# A minibinder for dynein light chain, swap by swap

Our target was dynein light chain from Clupeocephala.

Target sequence: MAETVDGKKEDADYKRVQSFPLIRHTDMPEEMRVETMELCVTACEKFASNNESAAKMIKESMDKKFGSSWHVVIGEGFGFEVSHEVKNLLYMFFGGSLAVCVWKCS

Starting binder: GPARARRFVLRLDGRTYTVVVQGNRVRVYDADGNEVDFSEARLQAILFVAKGLIRNPGRRKITATSVDSDADRAVTLELEKQ

Structure prediction before any mutation:
Amino acid sequence: MAETVDGKKEDADYKRVQSFPLIRHTDMPEEMRVETMELCVTACEKFASNNESAAKMIKESMDKKFGSSWHVVIGEGFGFEVSHEVKNLLYMFFGGSLAVCVWKCS
Amino acid sequence: GPARARRFVLRLDGRTYTVVVQGNRVRVYDADGNEVDFSEARLQAILFVAKGLIRNPGRRKITATSVDSDADRAVTLELEKQ
């Protein structure tokens, strides 16, 4: 008698609650990428229903750590291929649906 | 041949604009048809959101939060296919 293990339904819900980040694109060096991703996760967790506060925190922290001027866009459900004209960019998803894009004008 | 121009309605700060995207170039016009001179940061944010609509054919509208580099103020960008 073959036995199948079908207990994965709760795992999918658990992963959504954990809000795993997914970096879609970045041209940052590895150390900067990790710091920036962790900052974005922290801001989105702290301000889970207030994208204005999250975006402000990210922008302010990036300016302090890496020099001005950083720009931030946060919204649901958008995805795109990044232009070569934008440098020092990290584009990630948080929680499967929230797009976070942060970049420096250079 | 040149990239196809795409048009969107942008709602921002209670005002409505027409956005024209062609390739990586973006122009914004107010309700009277005059080109507005948004900052490069704002134009880039509008372009990122517009690219999201272009690359997702089933999506009609995206609402995003952007922080201006000079103003320390968050703005809400609502972009919709025309």
């Amino acid at each position: 008698m073959a036995e199948t293990v079908d207990g994965k339904k709760e795992d999918a819900d658990y992963k959504r609650v954990q809000s795993f980040p997914l970096i879609r694109h970045t041209d940052m060096p590895e150390e900067m990428r990790v710091e920036t991703m962790e900052l974005c996760v922290t801001a989105c967790e702290k301000f889970a229903s207030n994208n204005e506060s999250a975006a402000k925190m990210i922008k302010e922290s990036m300016d302090k750590k890496f020099g001005s001027s950083w720009h931030v866009v946060i919204g649901e459900g958008f995805g795109f291929e990044v232009s070569h004209e934008v440098k020092n960019l990290l584009y990630m998803f948080f929680g499967g649906s929230l797009a976070v894009c942060v970049w420096k004008c250079s | 041949g040149p990239a196809r121009a795409r048009r969107f309605v942008l709602r921002l700060d209670g005002r409505t604009y027409t956005v024209v995207v062609q390739g990586n170039r973006v122009r914004v016009y107010d309700a009277d048809g005059n080109e507005v001179d948004f900052s490069e940061a704002r134009l880039q944010a509008i372009l990122f959101v517009a690219k999201g609509l272009i690359r997702n054919p089933g999506r009609r509208k995206i609402t995003a939060t952007s922080v201006d580099s000079d103003a320390d103020r968050a703005v809400t960008l609502e972009l919709e296919k025309q």

Every structure and outcome here came from a computer prediction, and none was measured at the bench.

## The binder's fourth strand and its helix

The first trial put proline in place of Thr63, on the binder's fourth strand, where threonine had grazed the target's Gly75 and Glu76. The variant was predicted to bind far more weakly, so the starting design remained the current lead. No reliable pose emerged, perhaps because proline's rigid ring distorted the strand.

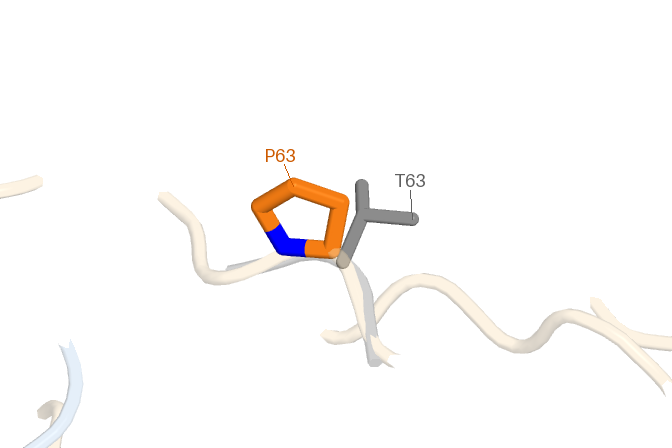
Proline in place of Thr63, overlaid on the earlier pose, with the old side chain gray, the new one orange, and no target residues (blue in these close-ups) near enough to draw. These views use one predicted model apiece and draw its polar contacts as dashes; the text goes by what most predictions agree on, which may be fewer bonds.

Next came glutamine in place of Lys51, a helix residue that had rested on the target's Phe80. This design was predicted to bind more tightly and became the current lead. Glutamine lay against the target's Glu81 instead. A neutral polar side chain may have suited the spot, though the contacts did not reveal why.

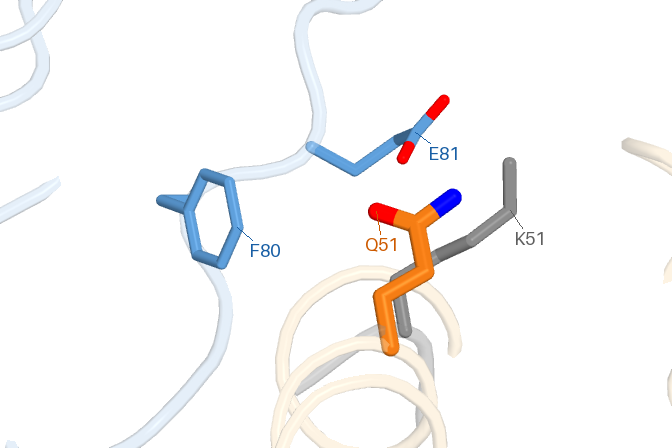
Glutamine in place of Lys51, with target Phe80 and Glu81.

Back on the strand, the third trial put alanine in place of Ser66, which had brushed the target's Val72 and Val73. It was predicted to bind about as tightly as the current lead, and serine stayed. Alanine did settle against Val73, but that small nonpolar contact apparently added little.

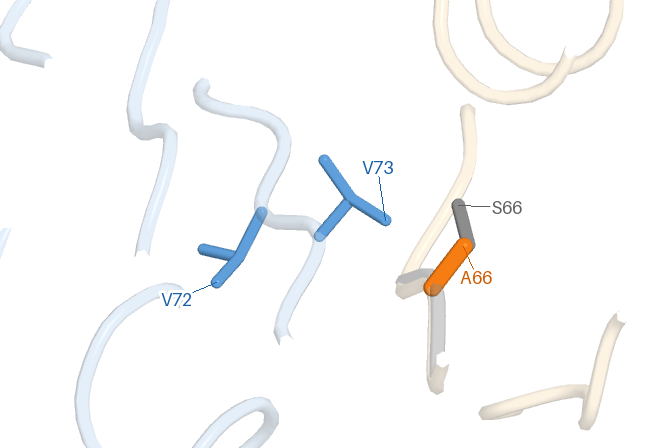
Alanine in place of Ser66, with target Val72 and Val73.

What about valine in place of Thr65? This strand residue had leaned on the target's Asn51 and Glu52, while its backbone hydrogen-bonded to that of target Ile74. Predicted binding was far weaker, and the swap was dropped. The binder found no convincing placement. Valine has nearly threonine's shape, making the lost hydroxyl a suspect, but there were no contacts to confirm it.

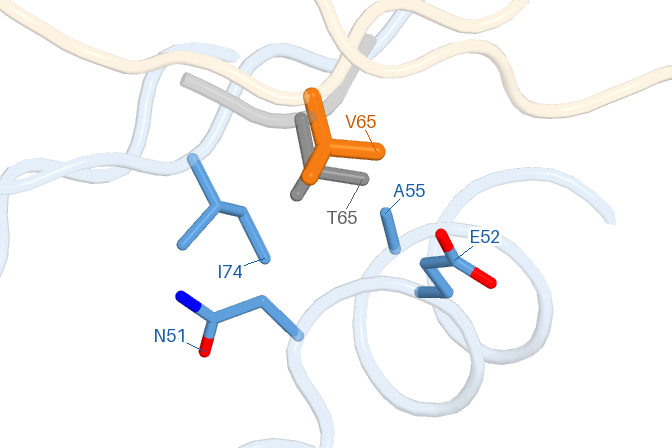
Valine in place of Thr65, overlaid on the earlier pose, with target Asn51, Glu52 and Ile74.

## Around the target's Trp103 and Phe78

In the loop just beyond the binder's strand, Asp68 had made only glancing contact with the target's Lys59 and His71. With leucine in place of Asp68, the design was predicted to bind more tightly, and it took over as the current lead. Leucine nestled against the target's His71 and Trp103, whose rings probably welcomed a hydrocarbon more than a carboxylate. Nearby, binder Val67 gained contact with target Lys56, and the binder's Ser69 met the target's own Ser69.

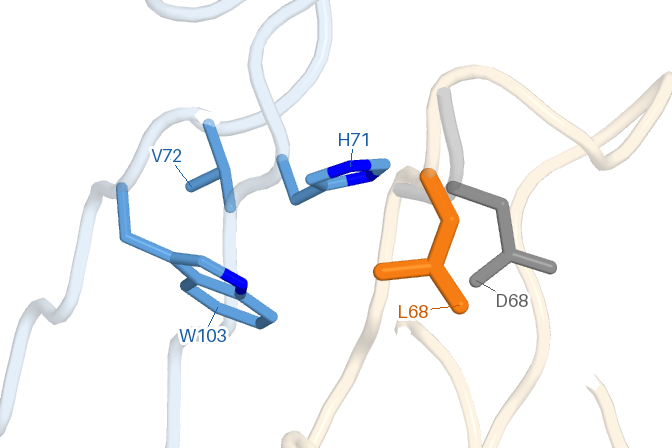
Leucine in place of Asp68, with target His71, Val72 and Trp103.

The sixth trial put isoleucine in place of Ala45, a helix residue just within reach of the target's Val73 and Trp103. The result was predicted to bind far more weakly and was set aside. Isoleucine pressed on both residues, and binder Ser66 reached Val73 too. But binder Gln44 lost the target's Val86 and Trp103, and binder Leu68 also lost Trp103. The added bulk seemed to have crowded out its neighbours.

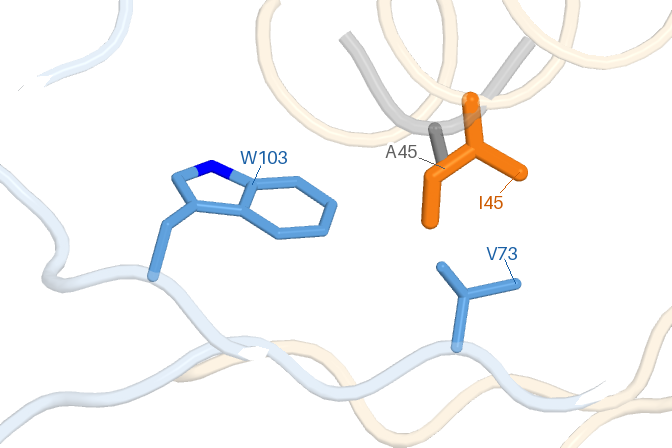
Isoleucine in place of Ala45, with target Val73 and Trp103.

Then came arginine in place of Ile62, a strand residue that had sat against the target's Phe78. The current lead held, as this variant was predicted to bind much more weakly. It gave no dependable pose. A long, charged side chain was probably a poor substitute for compact hydrophobic packing.

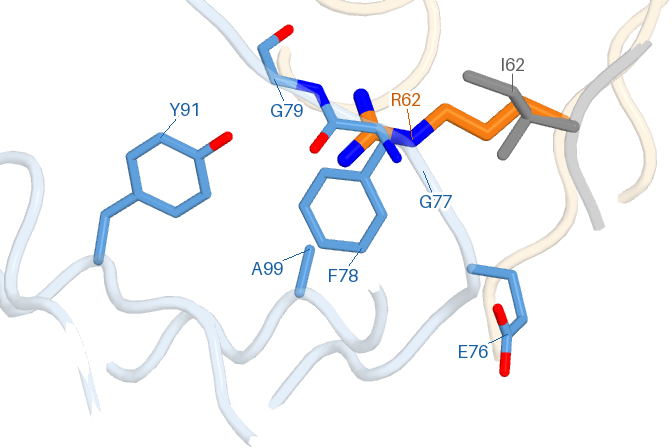
Arginine in place of Ile62, overlaid on the earlier pose, with target residues including Glu76, Phe78 and Tyr91.

## The helix along the target's Gly79 to Glu81

The eighth trial put histidine in place of Gln51, which in the current lead only skimmed the target's Gly79, Phe80 and Glu81. Predicted binding hardly moved, so glutamine was kept. Histidine lay against Gly79 and Glu81, while binder Asn24 and Gln44 gained hydrogen bonds to the target's backbone. The position seemed to accept either largely neutral, polar residue, and the extra contacts brought no clear benefit.

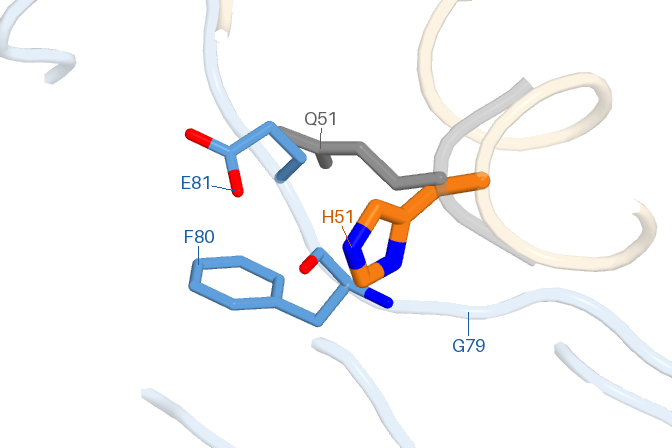
Histidine in place of Gln51, with target Gly79, Phe80 and Glu81.

One helical turn away, serine went in place of Phe48, whose ring had sat among the target's Val86, Leu89, Cys101 and Trp103. This variant was predicted to bind far more weakly and was discarded. The binder shifted, with serine touching target Phe80 and hydrogen-bonding to the backbone of target Gly79 and Glu81. Binder Gln44 lost its packing, and binder Arg59 traded a hydrogen bond to target Glu76's backbone for a salt bridge with that residue. These polar contacts apparently could not replace a large ring on a hydrophobic patch.

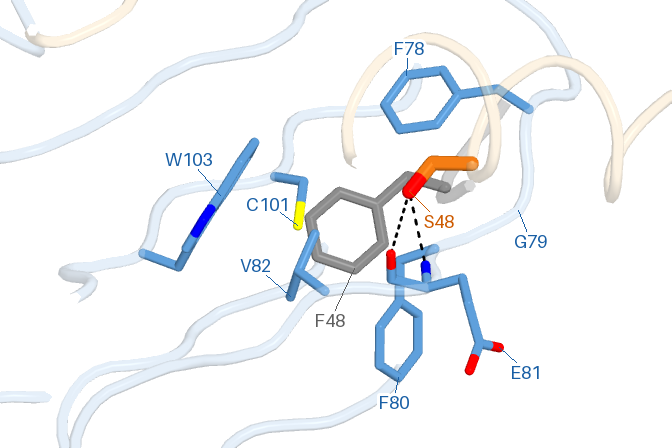
Serine in place of Phe48, with target residues including Gly79, Phe80, Glu81, Cys101 and Trp103.

## The paired strands and the helix's small residues

The tenth trial put proline in place of Val67. Valine had touched Ala55, Lys56 and Lys59 on a target helix and shared a backbone hydrogen bond with target Val72. Binding was predicted to be far weaker, and valine stayed. There was no trustworthy pose, plausibly because proline lacks the backbone NH used in strand pairing.

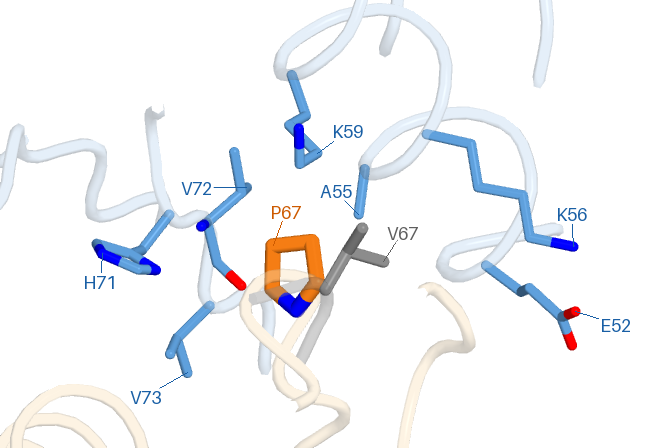
Proline in place of Val67, overlaid on the earlier pose, with target Ala55, Lys56, Lys59 and Val72.

On the helix, phenylalanine went in place of Ala45, whose methyl group had grazed the target's Val73 and Trp103. The design was predicted to bind much more weakly and went no further. No clear binding arrangement appeared, suggesting too little room for a ring.

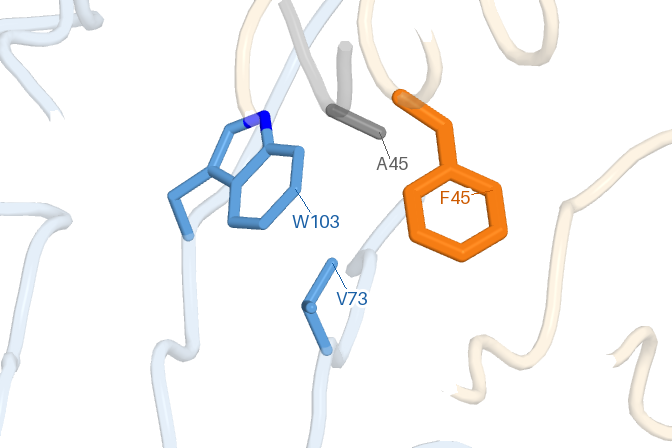
Phenylalanine in place of Ala45, with target Val73 and Trp103.

Next was tyrosine in place of Thr65, the strand residue that rested on target Asn51 and Glu52 and paired with target Ile74. This one was predicted to bind about as tightly as the current lead, which kept its threonine. Tyrosine preserved both the packing and the backbone bond, so there appeared to be room. Like threonine, and unlike valine, it carries a hydroxyl, but at such a different reach that the contrast remained unexplained.

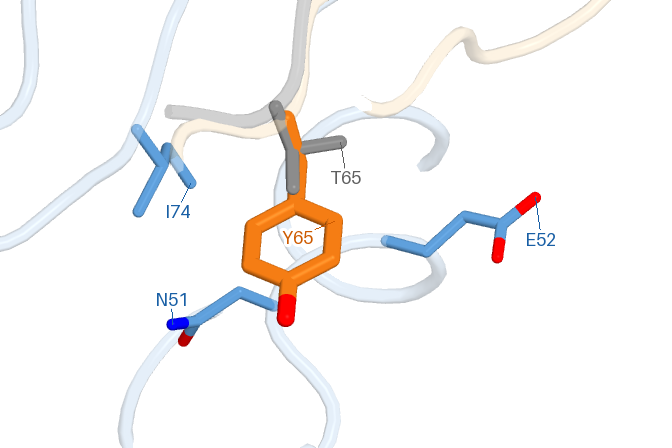
Tyrosine in place of Thr65, with target Asn51, Glu52 and Ile74.

The thirteenth trial put phenylalanine in place of Gly52, where the binder's helix had lightly met the target's Phe78 and Gly79. Far weaker binding was predicted, so glycine remained. The ring reached target Phe80, but binder Ile62 lost target Phe78, and binder Arg59 lost its bond to the backbone of target Glu76. Glycine had probably allowed a close approach that the ring obstructed.

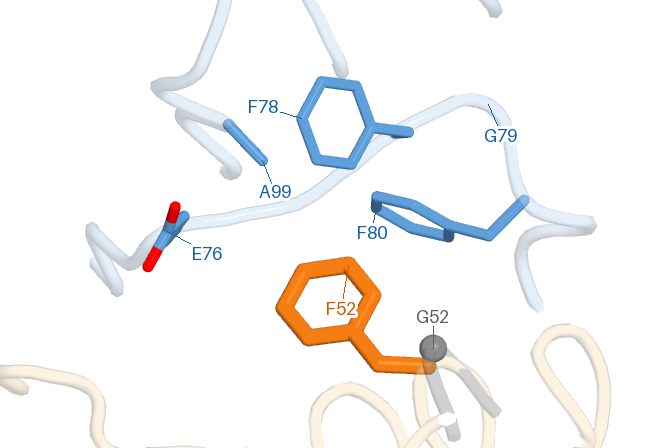
Phenylalanine in place of Gly52, with target Glu76, Phe78, Gly79 and Phe80.

And leucine in place of Ala45, at that light contact with the target's Val73 and Trp103? It was predicted to bind far more weakly, leaving the current lead unchanged. No credible pose was found. With isoleucine, phenylalanine and leucine all faring badly, limited space was the simplest reading.

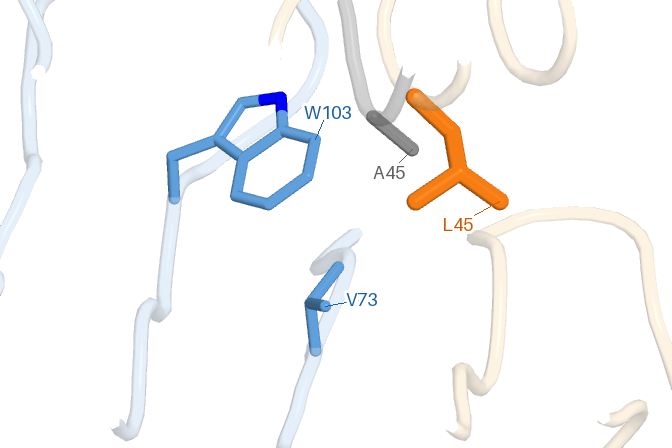
Leucine in place of Ala45, with target Val73 and Trp103.

## Across the target's sheet, from Val73 to Val86

The fifteenth trial again put alanine in place of Ser66, which still only brushed the target's Val72 and Val73. This time the design was predicted to bind more tightly, and it became the current lead. Alanine settled on Val73 as before, and binder Gln51 gained contact with target Gly79. The only sequence difference from the earlier attempt was the binder's Leu68, so that leucine may have made the nearby nonpolar contact more valuable.

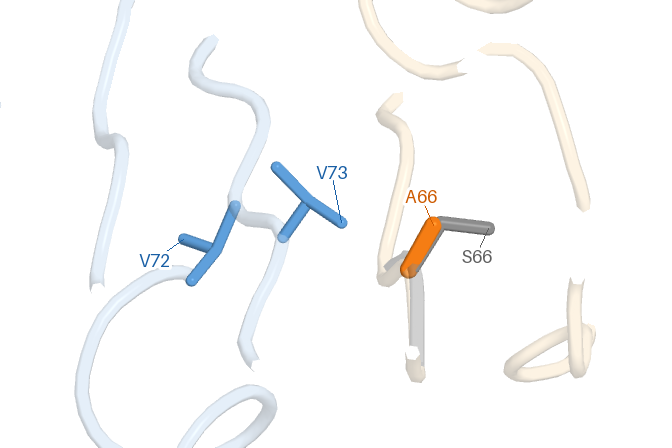
Alanine in place of Ser66, with target Val72 and Val73.

Then leucine went in place of Gln44. In the current lead, this helix residue had touched the target's Val82 and Trp103 and hydrogen-bonded to its Glu81 and Ser83. Predicted binding was essentially unchanged, and glutamine stayed. Leucine gave up those bonds and lay against target Val86 and Trp103. Binder Glu40 reached target Cys105 and binder Phe48 reached target Leu89, while binder Gln51 lost target Gly79. The gains and losses seemed to cancel.

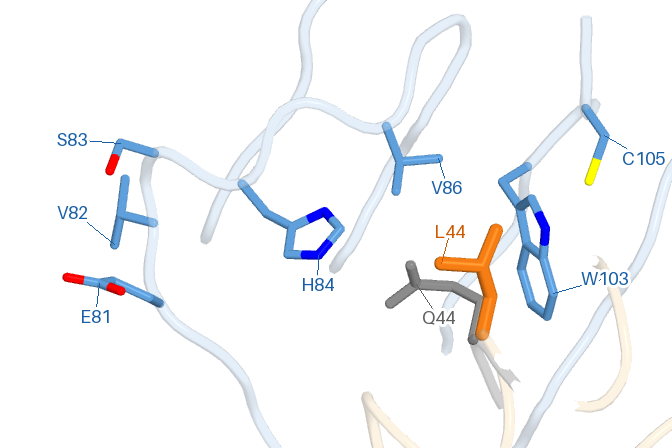
Leucine in place of Gln44, with target residues including Glu81, Ser83, Val86 and Trp103.

Isoleucine in place of Gln44 replaced the same hydrogen-bonding side chain. It was predicted to bind about as tightly as the current lead and was not adopted. Isoleucine likewise met target Val86 and Trp103, with the binder's Glu40 contact gained and its Gln51 contact lost. Hydrophobic packing again appeared to be an even trade for the polar bonds.

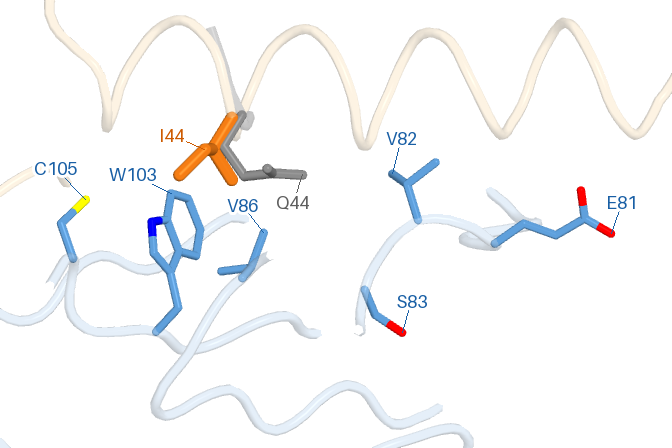
Isoleucine in place of Gln44, with target residues including Glu81, Ser83, Val86 and Trp103.

## The whole interface

The best design carried glutamine in place of Lys51, alanine in place of Ser66 and leucine in place of Asp68. It was predicted to bind far more tightly than the starting binder, with a confidently modelled interface.

Final binder: GPARARRFVLRLDGRTYTVVVQGNRVRVYDADGNEVDFSEARLQAILFVAQGLIRNPGRRKITATAVLSDADRAVTLELEKQ

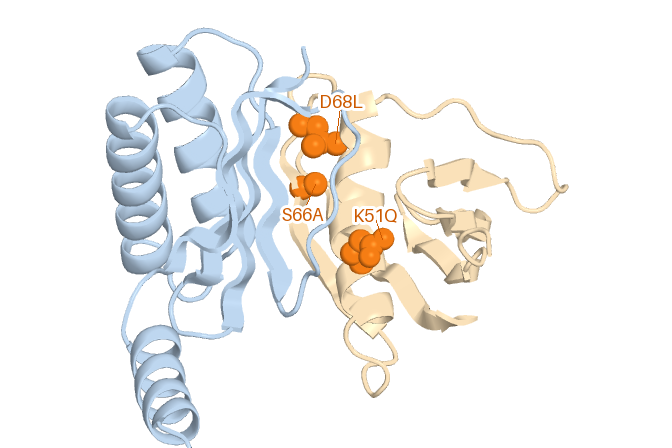
The final complex, with the target pale blue, the binder pale orange and the side chains that differ from the start as orange spheres.

So what did this target want? Along the binder's strand, the predictions favored backbone pairing from positions 65 and 67 to the target's Ile74 and Val72, with threonine or tyrosine at 65. They also favored nonpolar side chains: Ile62 against target Phe78, Val67 against the target's helix, Leu68 against target His71 and Trp103, and, once that leucine was present, Ala66 against target Val73.

On the binder's helix, they favored a large hydrophobic ring at 48, near target Cys101 and Trp103, flanked by tiny residues at 45 and 52. Position 51 suited glutamine or histidine, and position 44 accepted either hydrogen-bonding glutamine or hydrophobic leucine or isoleucine.

The things to avoid in the binder, by these predictions, were proline in the strand, valine at 65, arginine at 62, serine at 48, and bulk at 45 or 52, where a new contact could cost several existing ones.